# Mutating a minibinder against a CENP-V/GFA domain-containing protein

The target was a CENP-V/GFA domain-containing protein from Chaetothyriales.

Target sequence: MSTSQETQSGNGLQQDRGDSGRCLCSAVTFNVTGPPIYNVICHCVNCKGMWFRVNRRLTLISNYGRRQGGSMFHTASIFLKSQYTLHTGSESITIYDDHETQSGVSLRRGFCKVCGSKISALTPLNENIISVPAGILERAGLDWSPQKEQFCSFKARWIPEFGKDLVAQRFVKGPFGEEVIEGEGELK

Starting binder sequence: QNEELLERGEKVLLKNKGLSRRELMRVLNKFVHEFAEEKGIDIDVVMSNAILLELTINRIIEEKEKQ

Here is the predicted structure of the unmutated complex.
Amino acid sequence: MSTSQETQSGNGLQQDRGDSGRCLCSAVTFNVTGPPIYNVICHCVNCKGMWFRVNRRLTLISNYGRRQGGSMFHTASIFLKSQYTLHTGSESITIYDDHETQSGVSLRRGFCKVCGSKISALTPLNENIISVPAGILERAGLDWSPQKEQFCSFKARWIPEFGKDLVAQRFVKGPFGEEVIEGEGELK
Amino acid sequence: QNEELLERGEKVLLKNKGLSRRELMRVLNKFVHEFAEEKGIDIDVVMSNAILLELTINRIIEEKEKQ
């Protein structure tokens, strides 16, 4: 039965299926084995300490947090580090230590110094995981879909609700915790 | 922090394996907050490590879909 299909998952998670990725210029390449822990849409990007110091709360709606991503939201796959193998370009990865986190522990953001592509994000809070931008995964245009939406309190008002059948859970903050009330357009 | 969190979390999730993914995530959230309070550990640290328990939820849901 050598022509049998590979194991599948229902939400873009595929058992035994891997993926590969590269930055724009291909100086950095890597692969992941197996499915991610989850796929996520995240509305908060590096907008820590400055929003408290510049204007208490008003700079939360500024584009400070979005400046590092250059996008109104992020898509990412969360993997175990054991699933991730960097193949080429370790010397081309520059690390930006984001010390403006809520915990005070740095978030290590890797990007390609040649082309600027985001490569990864690592946190000392959990040494077993790595966040990979979905856009640099080769299969992202084929069978990637989100399961979670995070930091929904920062979601830009012009962005519509994503497909509810695909995004099973939407959180006000973090990877879980307080959920967004489905179907409400008003403050809760 | 990790071994006890993961062992106890897995037991809690498996005891509730009949629940939906959404309900399992709520069970996980409740456990995580209780664990953090019990141990006096910053909730953000516990939450970050508890991401590994979502693997257990994934397995529970996958097994139910095979039936």

All structures and changes in binding described here were predicted by computation, and none was checked by measurement.

## Met25Leu, Asn49Gln, Leu52Asn and Glu54Gln

The first candidate carried Met25Leu, Asn49Gln, Leu52Asn and Glu54Gln, and predicted binding was reduced, so the starting sequence remained the working design. On the binder's second helix, Leu25 kept methionine's contact with target Gln169 but lost Phe176. On the third, Gln49 no longer hydrogen-bonded to the backbone of target Leu125, and Asn52 traded packing on Asn128 for a hydrogen bond to Asn126. Neutral Gln54 offered target Lys148 a hydrogen bond in place of a salt bridge, plausibly a poor exchange.

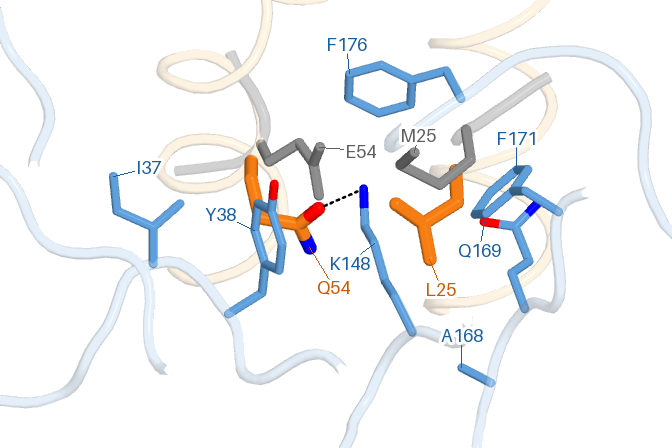
Glu54Gln and Met25Leu, with old side chains gray, new ones orange, and target residues including Lys148 and Phe176 blue. Here and below, any dashes link polar atoms that lie close in one sampled model; only those that persist from model to model count as bonds in the text.

## Leu28His, Asn49His, Leu52Phe and Glu54Ser

Combining Leu28His, Asn49His, Leu52Phe and Glu54Ser gave a far poorer predicted binder. It could not be placed reliably on the target, leaving only the old contacts to interpret. Serine could not have preserved the salt bridge to target Lys148, and phenylalanine may have been too bulky where binder Leu52 had rested against Asn128.

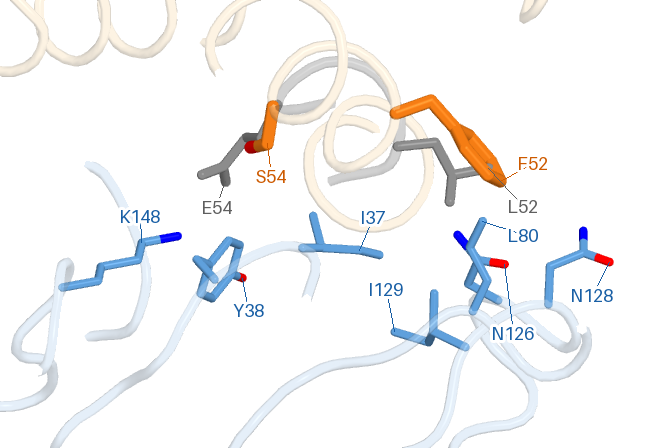
Leu52Phe and Glu54Ser, with target Tyr38, Asn128 and Lys148.

## Met47Gln and Ser48Tyr

With Met47Gln and Ser48Tyr, both on the third helix, predicted binding was essentially unchanged, and neither was kept. Gln47 lay against target Phe176 as methionine had. Tyr48 retained serine's contacts with target Leu125 and Asn126 and extended to Pro175, but binder Asn49 lost its hydrogen bond to Leu125. Gain and loss may have cancelled.

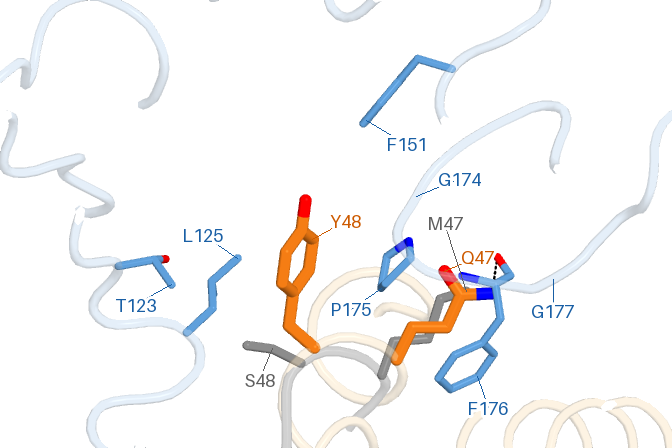
Ser48Tyr and Met47Gln beside target Leu125, Pro175 and Phe176.

## Met25Glu, Val32Met, Ile51Tyr and Glu62Ser

Met25Glu, Val32Met, Ile51Tyr and Glu62Ser were together expected to reduce affinity sharply, and no dependable complex emerged. Binder Ile51 had sat against target Ile37, Ile129 and Pro175, a nonpolar patch that may not accommodate tyrosine. Met25 and Val32 had both touched target Phe176, so the damage could equally have arisen there.

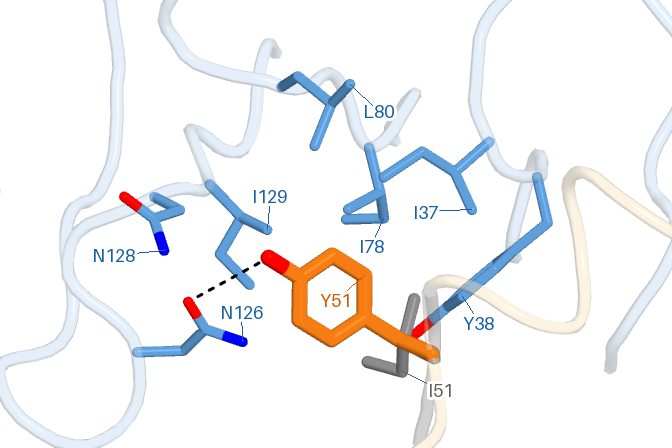
Ile51Tyr, with target Ile37, Tyr38 and Ile129.

## Arg21Ser, Arg22Ser and Asp44Tyr

The candidate with Arg21Ser, Arg22Ser and Asp44Tyr came out behind in the prediction. Ser21 made no lasting contact, and Ser22 touched target Gln169 instead of forming a salt bridge with Glu179. Tyr44 newly reached target Gln102 and Ser103, but binder Asn29 and Val32 both came off target Phe176. Uncovering that ring may have cost more than the tyrosine supplied.

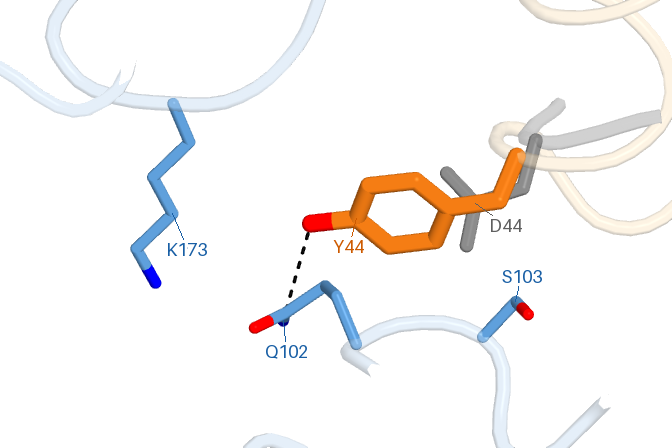
Asp44Tyr near target Gln102 and Ser103.

## Arg21Phe and Met25Phe

Predicted binding fell with Arg21Phe and Met25Phe. Both rings found partners: Phe21 met target Asn11 and Ala168, and Phe25 added target Phe171 to methionine's contacts. Elsewhere, binder Arg22, Val32 and Ile51 parted from target Glu179, Phe176 and Pro175, respectively, while other contacts formed. The rings may have shifted the binder into a less favorable seat.

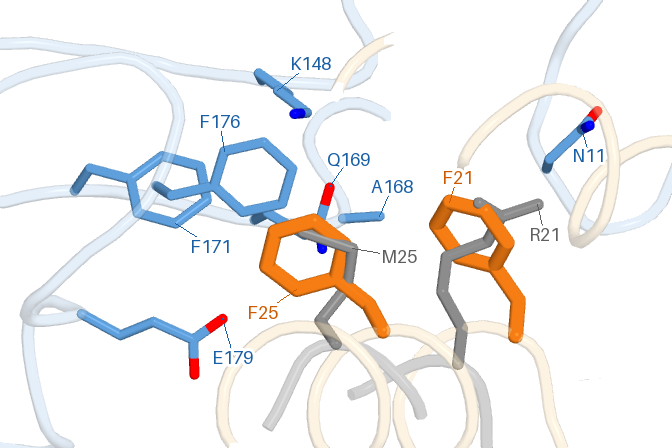
Met25Phe and Arg21Phe among target Asn11, Ala168, Phe171 and Phe176.

## Met25Leu, Arg26Leu and Val32Leu

Introducing Met25Leu, Arg26Leu and Val32Leu along the second helix greatly reduced predicted binding and left the binder's placement uncertain. Leucine could not reproduce Arg26's salt bridge to target Glu179. The other mutations kept the side chains beside target Phe176 nonpolar, so any harm they did probably came from shape.

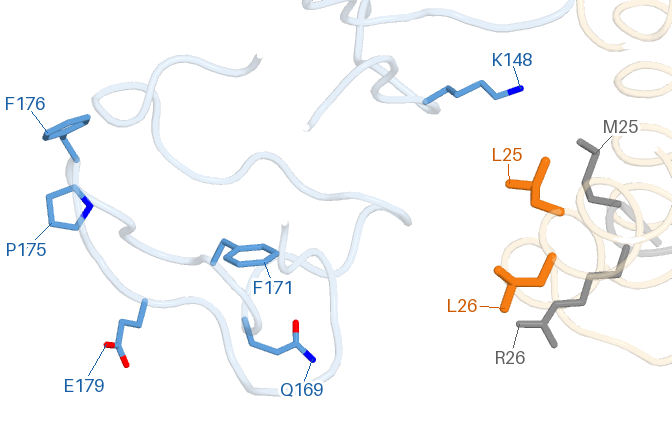
Met25Leu and Arg26Leu, with target Gln169, Phe176 and Glu179.

## Arg22His, Val32Tyr and Met47Tyr

Arg22His, Val32Tyr and Met47Tyr put the next candidate far behind in the prediction, without a trustworthy binding mode. Histidine, shorter and mostly neutral, was unlikely to maintain the salt bridge to target Glu179. Binder Val32 and Met47 had both leaned on target Phe176, and a pair of tyrosines may have overcrowded it.

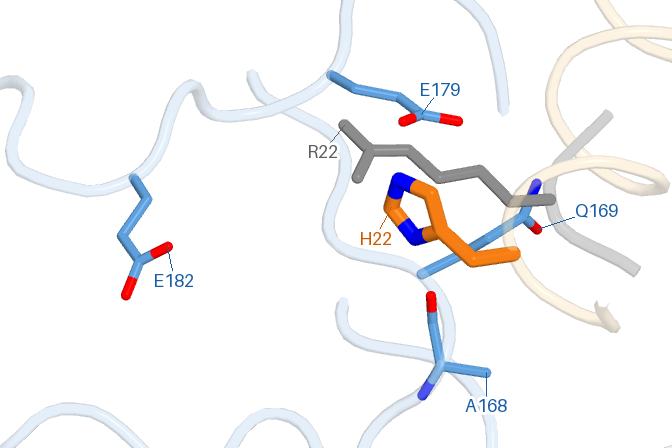
Arg22His, with target Ala168, Gln169 and Glu179.

## Leu28Tyr, Leu52Val and Glu54Gln

The set Leu28Tyr, Leu52Val and Glu54Gln produced a much poorer predicted binder with no reliable orientation. Glu54Gln again removed the charge facing target Lys148. Because the first candidate had still docked with that mutation, extra bulk near target Phe176 from Tyr28, or Val52's shorter reach toward Asn128, probably contributed.

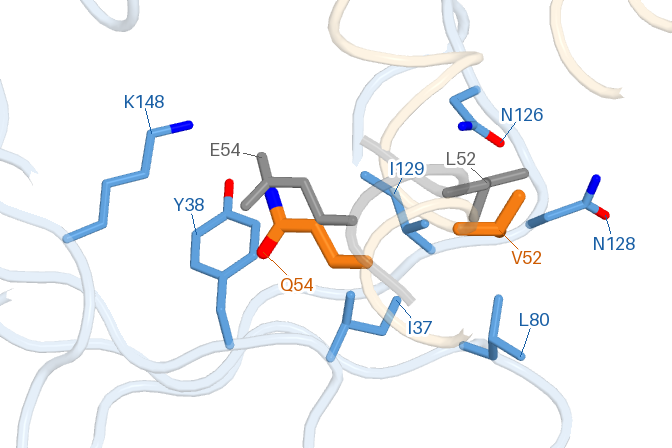
Glu54Gln and Leu52Val, with target Tyr38, Asn128 and Lys148.

## Glu54Asp and Asn58Asp

Predicted binding dropped steeply with Glu54Asp and Asn58Asp, and the complex could not be modelled with confidence. Asp54 kept its charge but may have been too short to reach target Lys148 and cover Tyr38. Binder Asn58 had hydrogen-bonded to the backbone of target Ile37; if its amide was the donor, aspartate could not have substituted.

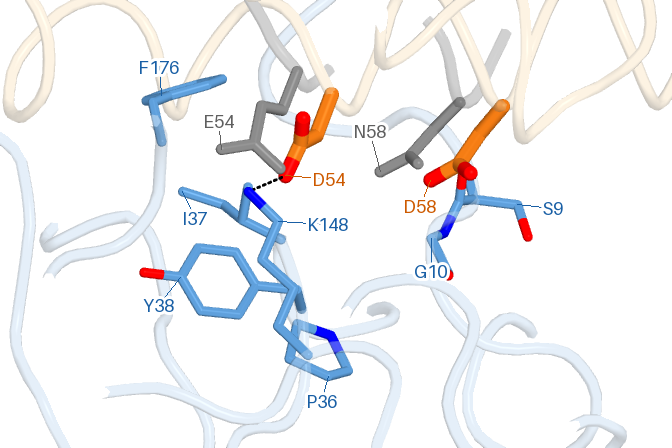
Glu54Asp and Asn58Asp, with target Ile37, Tyr38 and Lys148.

## Arg21Tyr, Val45Tyr and Asn49Gln

With Arg21Tyr, Val45Tyr and Asn49Gln, predicted binding was improved, and this candidate became the working design. Arg21 and Val45 had only grazed the target, whereas Tyr21 settled on target Ala168 and Tyr45 on Leu125. This time Gln49 preserved the hydrogen bond to Leu125's backbone. The tyrosines plausibly buried more surface at the rim, although no mutation was tested separately.

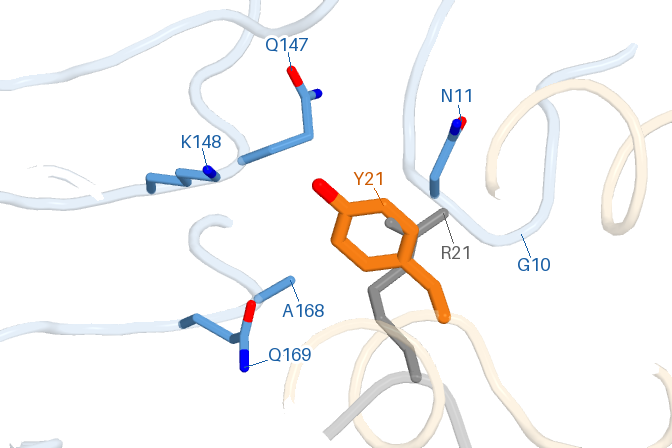
Arg21Tyr beside target Asn11, Gln147 and Ala168.

## Leu52Ala, Glu54Arg, Leu55Phe and Glu65Ser

Adding Leu52Ala, Glu54Arg, Leu55Phe and Glu65Ser to the new working design was expected to weaken affinity severely. No credible complex was obtained. Arg54 would have brought a positive charge toward target Lys148, a likely repulsion. Alanine also removed most of the side chain that had met target Asn128, and Phe55 may have crowded target Ile37 and Leu80.

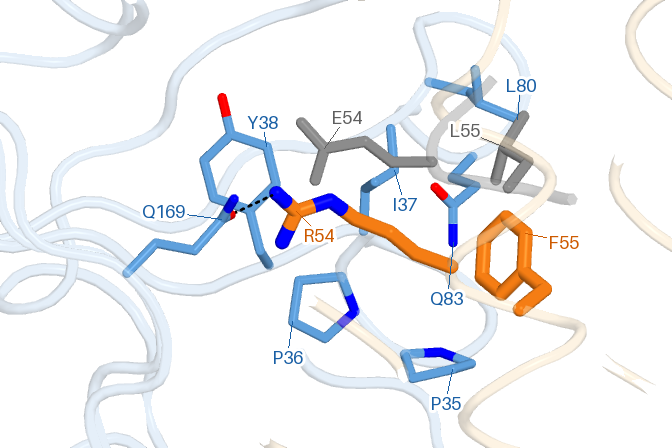
Glu54Arg and Leu55Phe, with target Ile37, Tyr38 and Leu80.

## Ile43Val, Gln49Met, Asn58Thr and Glu62Asp

A candidate bearing Ile43Val, Gln49Met, Asn58Thr and Glu62Asp fared far worse in the prediction and found no well-defined position. Binder Ile43 and Glu62 had made little or no contact, which points toward the amides. Methionine could not replace Gln49's hydrogen bond to target Leu125, and threonine may have missed Asn58's target partners, Asn11 and the Ile37 backbone.

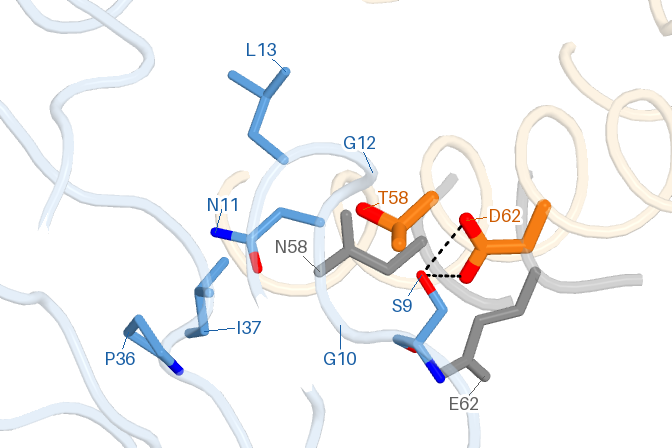
Asn58Thr and Glu62Asp, with target Ser9, Asn11 and Ile37.

## Asp44Glu, Ser48Tyr, Leu55Val and Lys66Ala

Asp44Glu, Ser48Tyr, Leu55Val and Lys66Ala yielded a better predicted binder, and all were carried forward. The longer Glu44 rested on target Leu125, while Tyr48 added Thr123 and Pro175 to serine's contacts. Val55 still met target Ile37 and Leu80, Ala66 stayed clear of the interface, and binder Arg22 lost its salt bridge to Glu179. Ser48Tyr had brought no net gain earlier, so any benefit from its broader packing apparently depended on the accompanying residues.

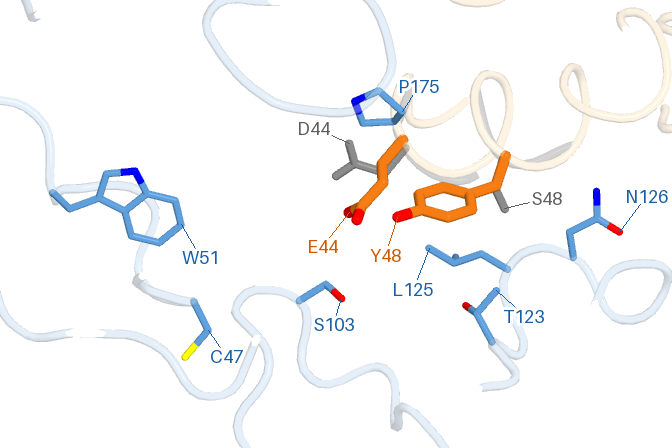
Ser48Tyr and Asp44Glu near target Thr123, Leu125 and Pro175.

## Met25Glu, Arg26Gln, Asn29Tyr and Glu65Gly

Together, Met25Glu, Arg26Gln, Asn29Tyr and Glu65Gly reduced predicted binding. Glu25 gained a salt bridge to target Lys148, but positions 25 and 29 both lost target Phe176, and Tyr29 lacked asparagine's hydrogen bond to the Gly177 backbone. Gln26 held target Glu179 through a hydrogen bond instead of a salt bridge, and Gly65 let go of target Ser9 and Gly10. The new charge pair seemingly could not repay these losses.

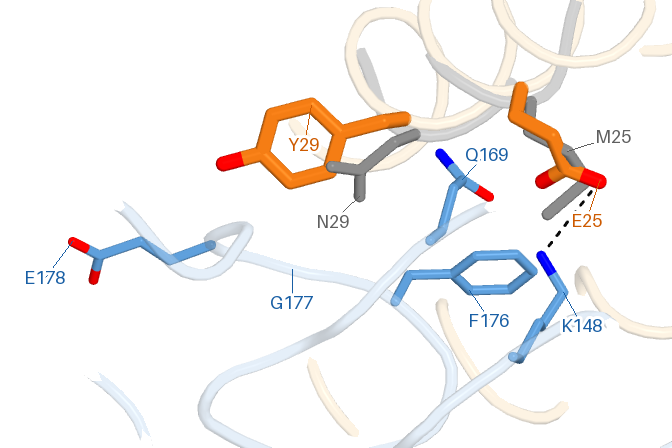
Met25Glu and Asn29Tyr beside target Lys148, Phe176 and Gly177.

## Glu3Asp and His33Leu

The pair Glu3Asp and His33Leu came out ahead in the prediction and entered the working design. Position 3, on the first helix, had no stable target contact in either form. Leu33 lay against target Gly177, which histidine had only brushed, while binder Arg26 lost its salt bridge to Glu179. Nonpolar packing over the glycine seemed the likelier explanation, though an indirect effect of Asp3 remained possible.

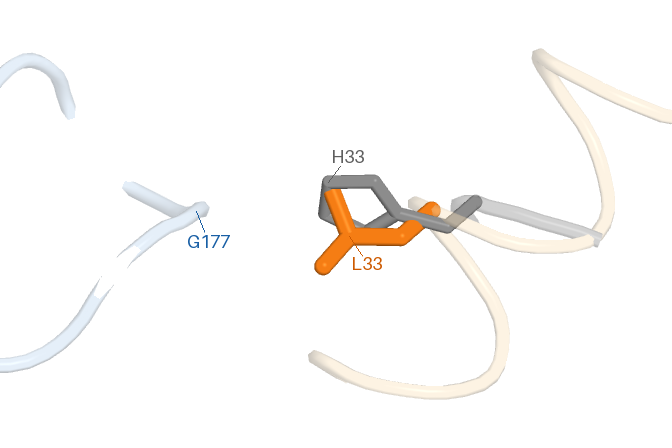
His33Leu next to target Gly177.

## Met25Asn, Asn29Leu, Glu44Phe and Ile61Tyr

Met25Asn, Asn29Leu, Glu44Phe and Ile61Tyr caused a large fall in predicted binding. Leu29 gave up asparagine's packing on target Phe171 and Phe176 and its hydrogen bond to Gly177. Phe44 left target Ser103 and Leu125 for Trp51, Asn25 gained a hydrogen bond to target Lys148, and Tyr61 stayed on Gly10. Binder Val32 also slipped off Phe176, and Arg22 lost hydrogen bonds to the backbone of target Lys164 and Val167, suggesting that the second helix had loosened.

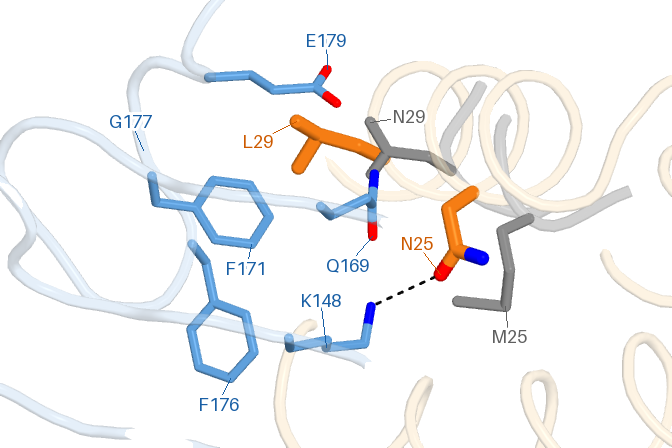
Asn29Leu and Met25Asn among target Lys148, Phe171, Phe176 and Gly177.

## Ile43Leu and Met47Ala

Ile43Leu and Met47Ala left predicted binding about the same, and the working design was retained. Leu43 only skimmed target Gly177, and binder Asn29 gained a hydrogen bond to Glu179. Ala47 still touched target Pro175 and Phe176, suggesting that this position sat close enough to need little side chain.

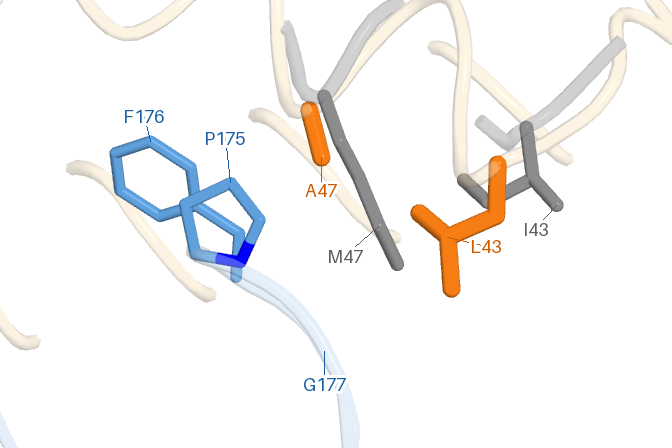
Met47Ala and Ile43Leu near target Pro175, Phe176 and Gly177.

## The final design and what the target wants

The best design overall, a far better predicted binder than the start, carried Glu3Asp, Arg21Tyr, His33Leu, Asp44Glu, Val45Tyr, Ser48Tyr, Asn49Gln, Leu55Val and Lys66Ala. Its interface was modelled with confidence.

Final binder sequence: QNDELLERGEKVLLKNKGLSYRELMRVLNKFVLEFAEEKGIDIEYVMYQAILLEVTINRIIEEKEAQ

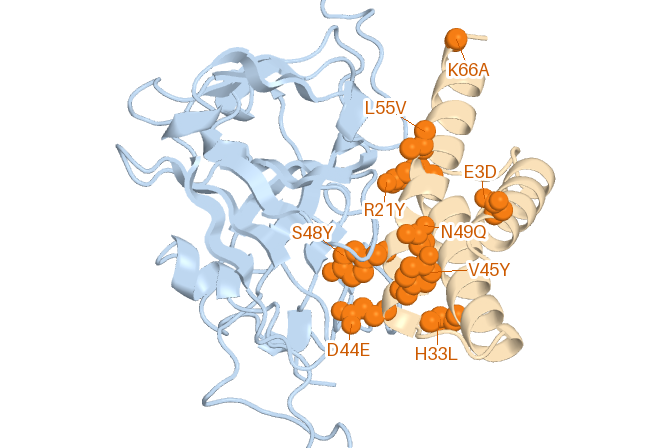
The final complex, with the target pale blue, the binder pale orange and side chains that differ from the start as orange spheres.

Because mutations always came in groups, preferences at single positions remained inferences. The predictions favored modestly sized side chains around target Phe176, supplied by binder Leu28, Asn29, Val32 and Ala50, with Met25 nearby on Gln169. Position 47 was permissive, accepting methionine, glutamine or alanine. Aliphatic Ile51 and Val55 covered the target patch formed by Ile37, Leu80 and Ile129, with Leu52 alongside on Asn128.

The favored polar anchors were binder Glu54, paired with target Lys148, and amides at positions 29, 49 and 58, bonded to the target backbone at Gly177, Leu125 and Ile37. Predicted gains accompanied added packing around this core: Tyr21 on target Ala168, Leu33 on Gly177, and Glu44, Tyr45 and Tyr48 around Leu125. Salt bridges to target Glu179 appeared dispensable.

The predictions disfavored every candidate that replaced binder Met25, Glu54 or Asn58, or enlarged Val32, even when the change looked conservative. They favored preserving that core and extending side chains at its rim, without uncovering target Phe176.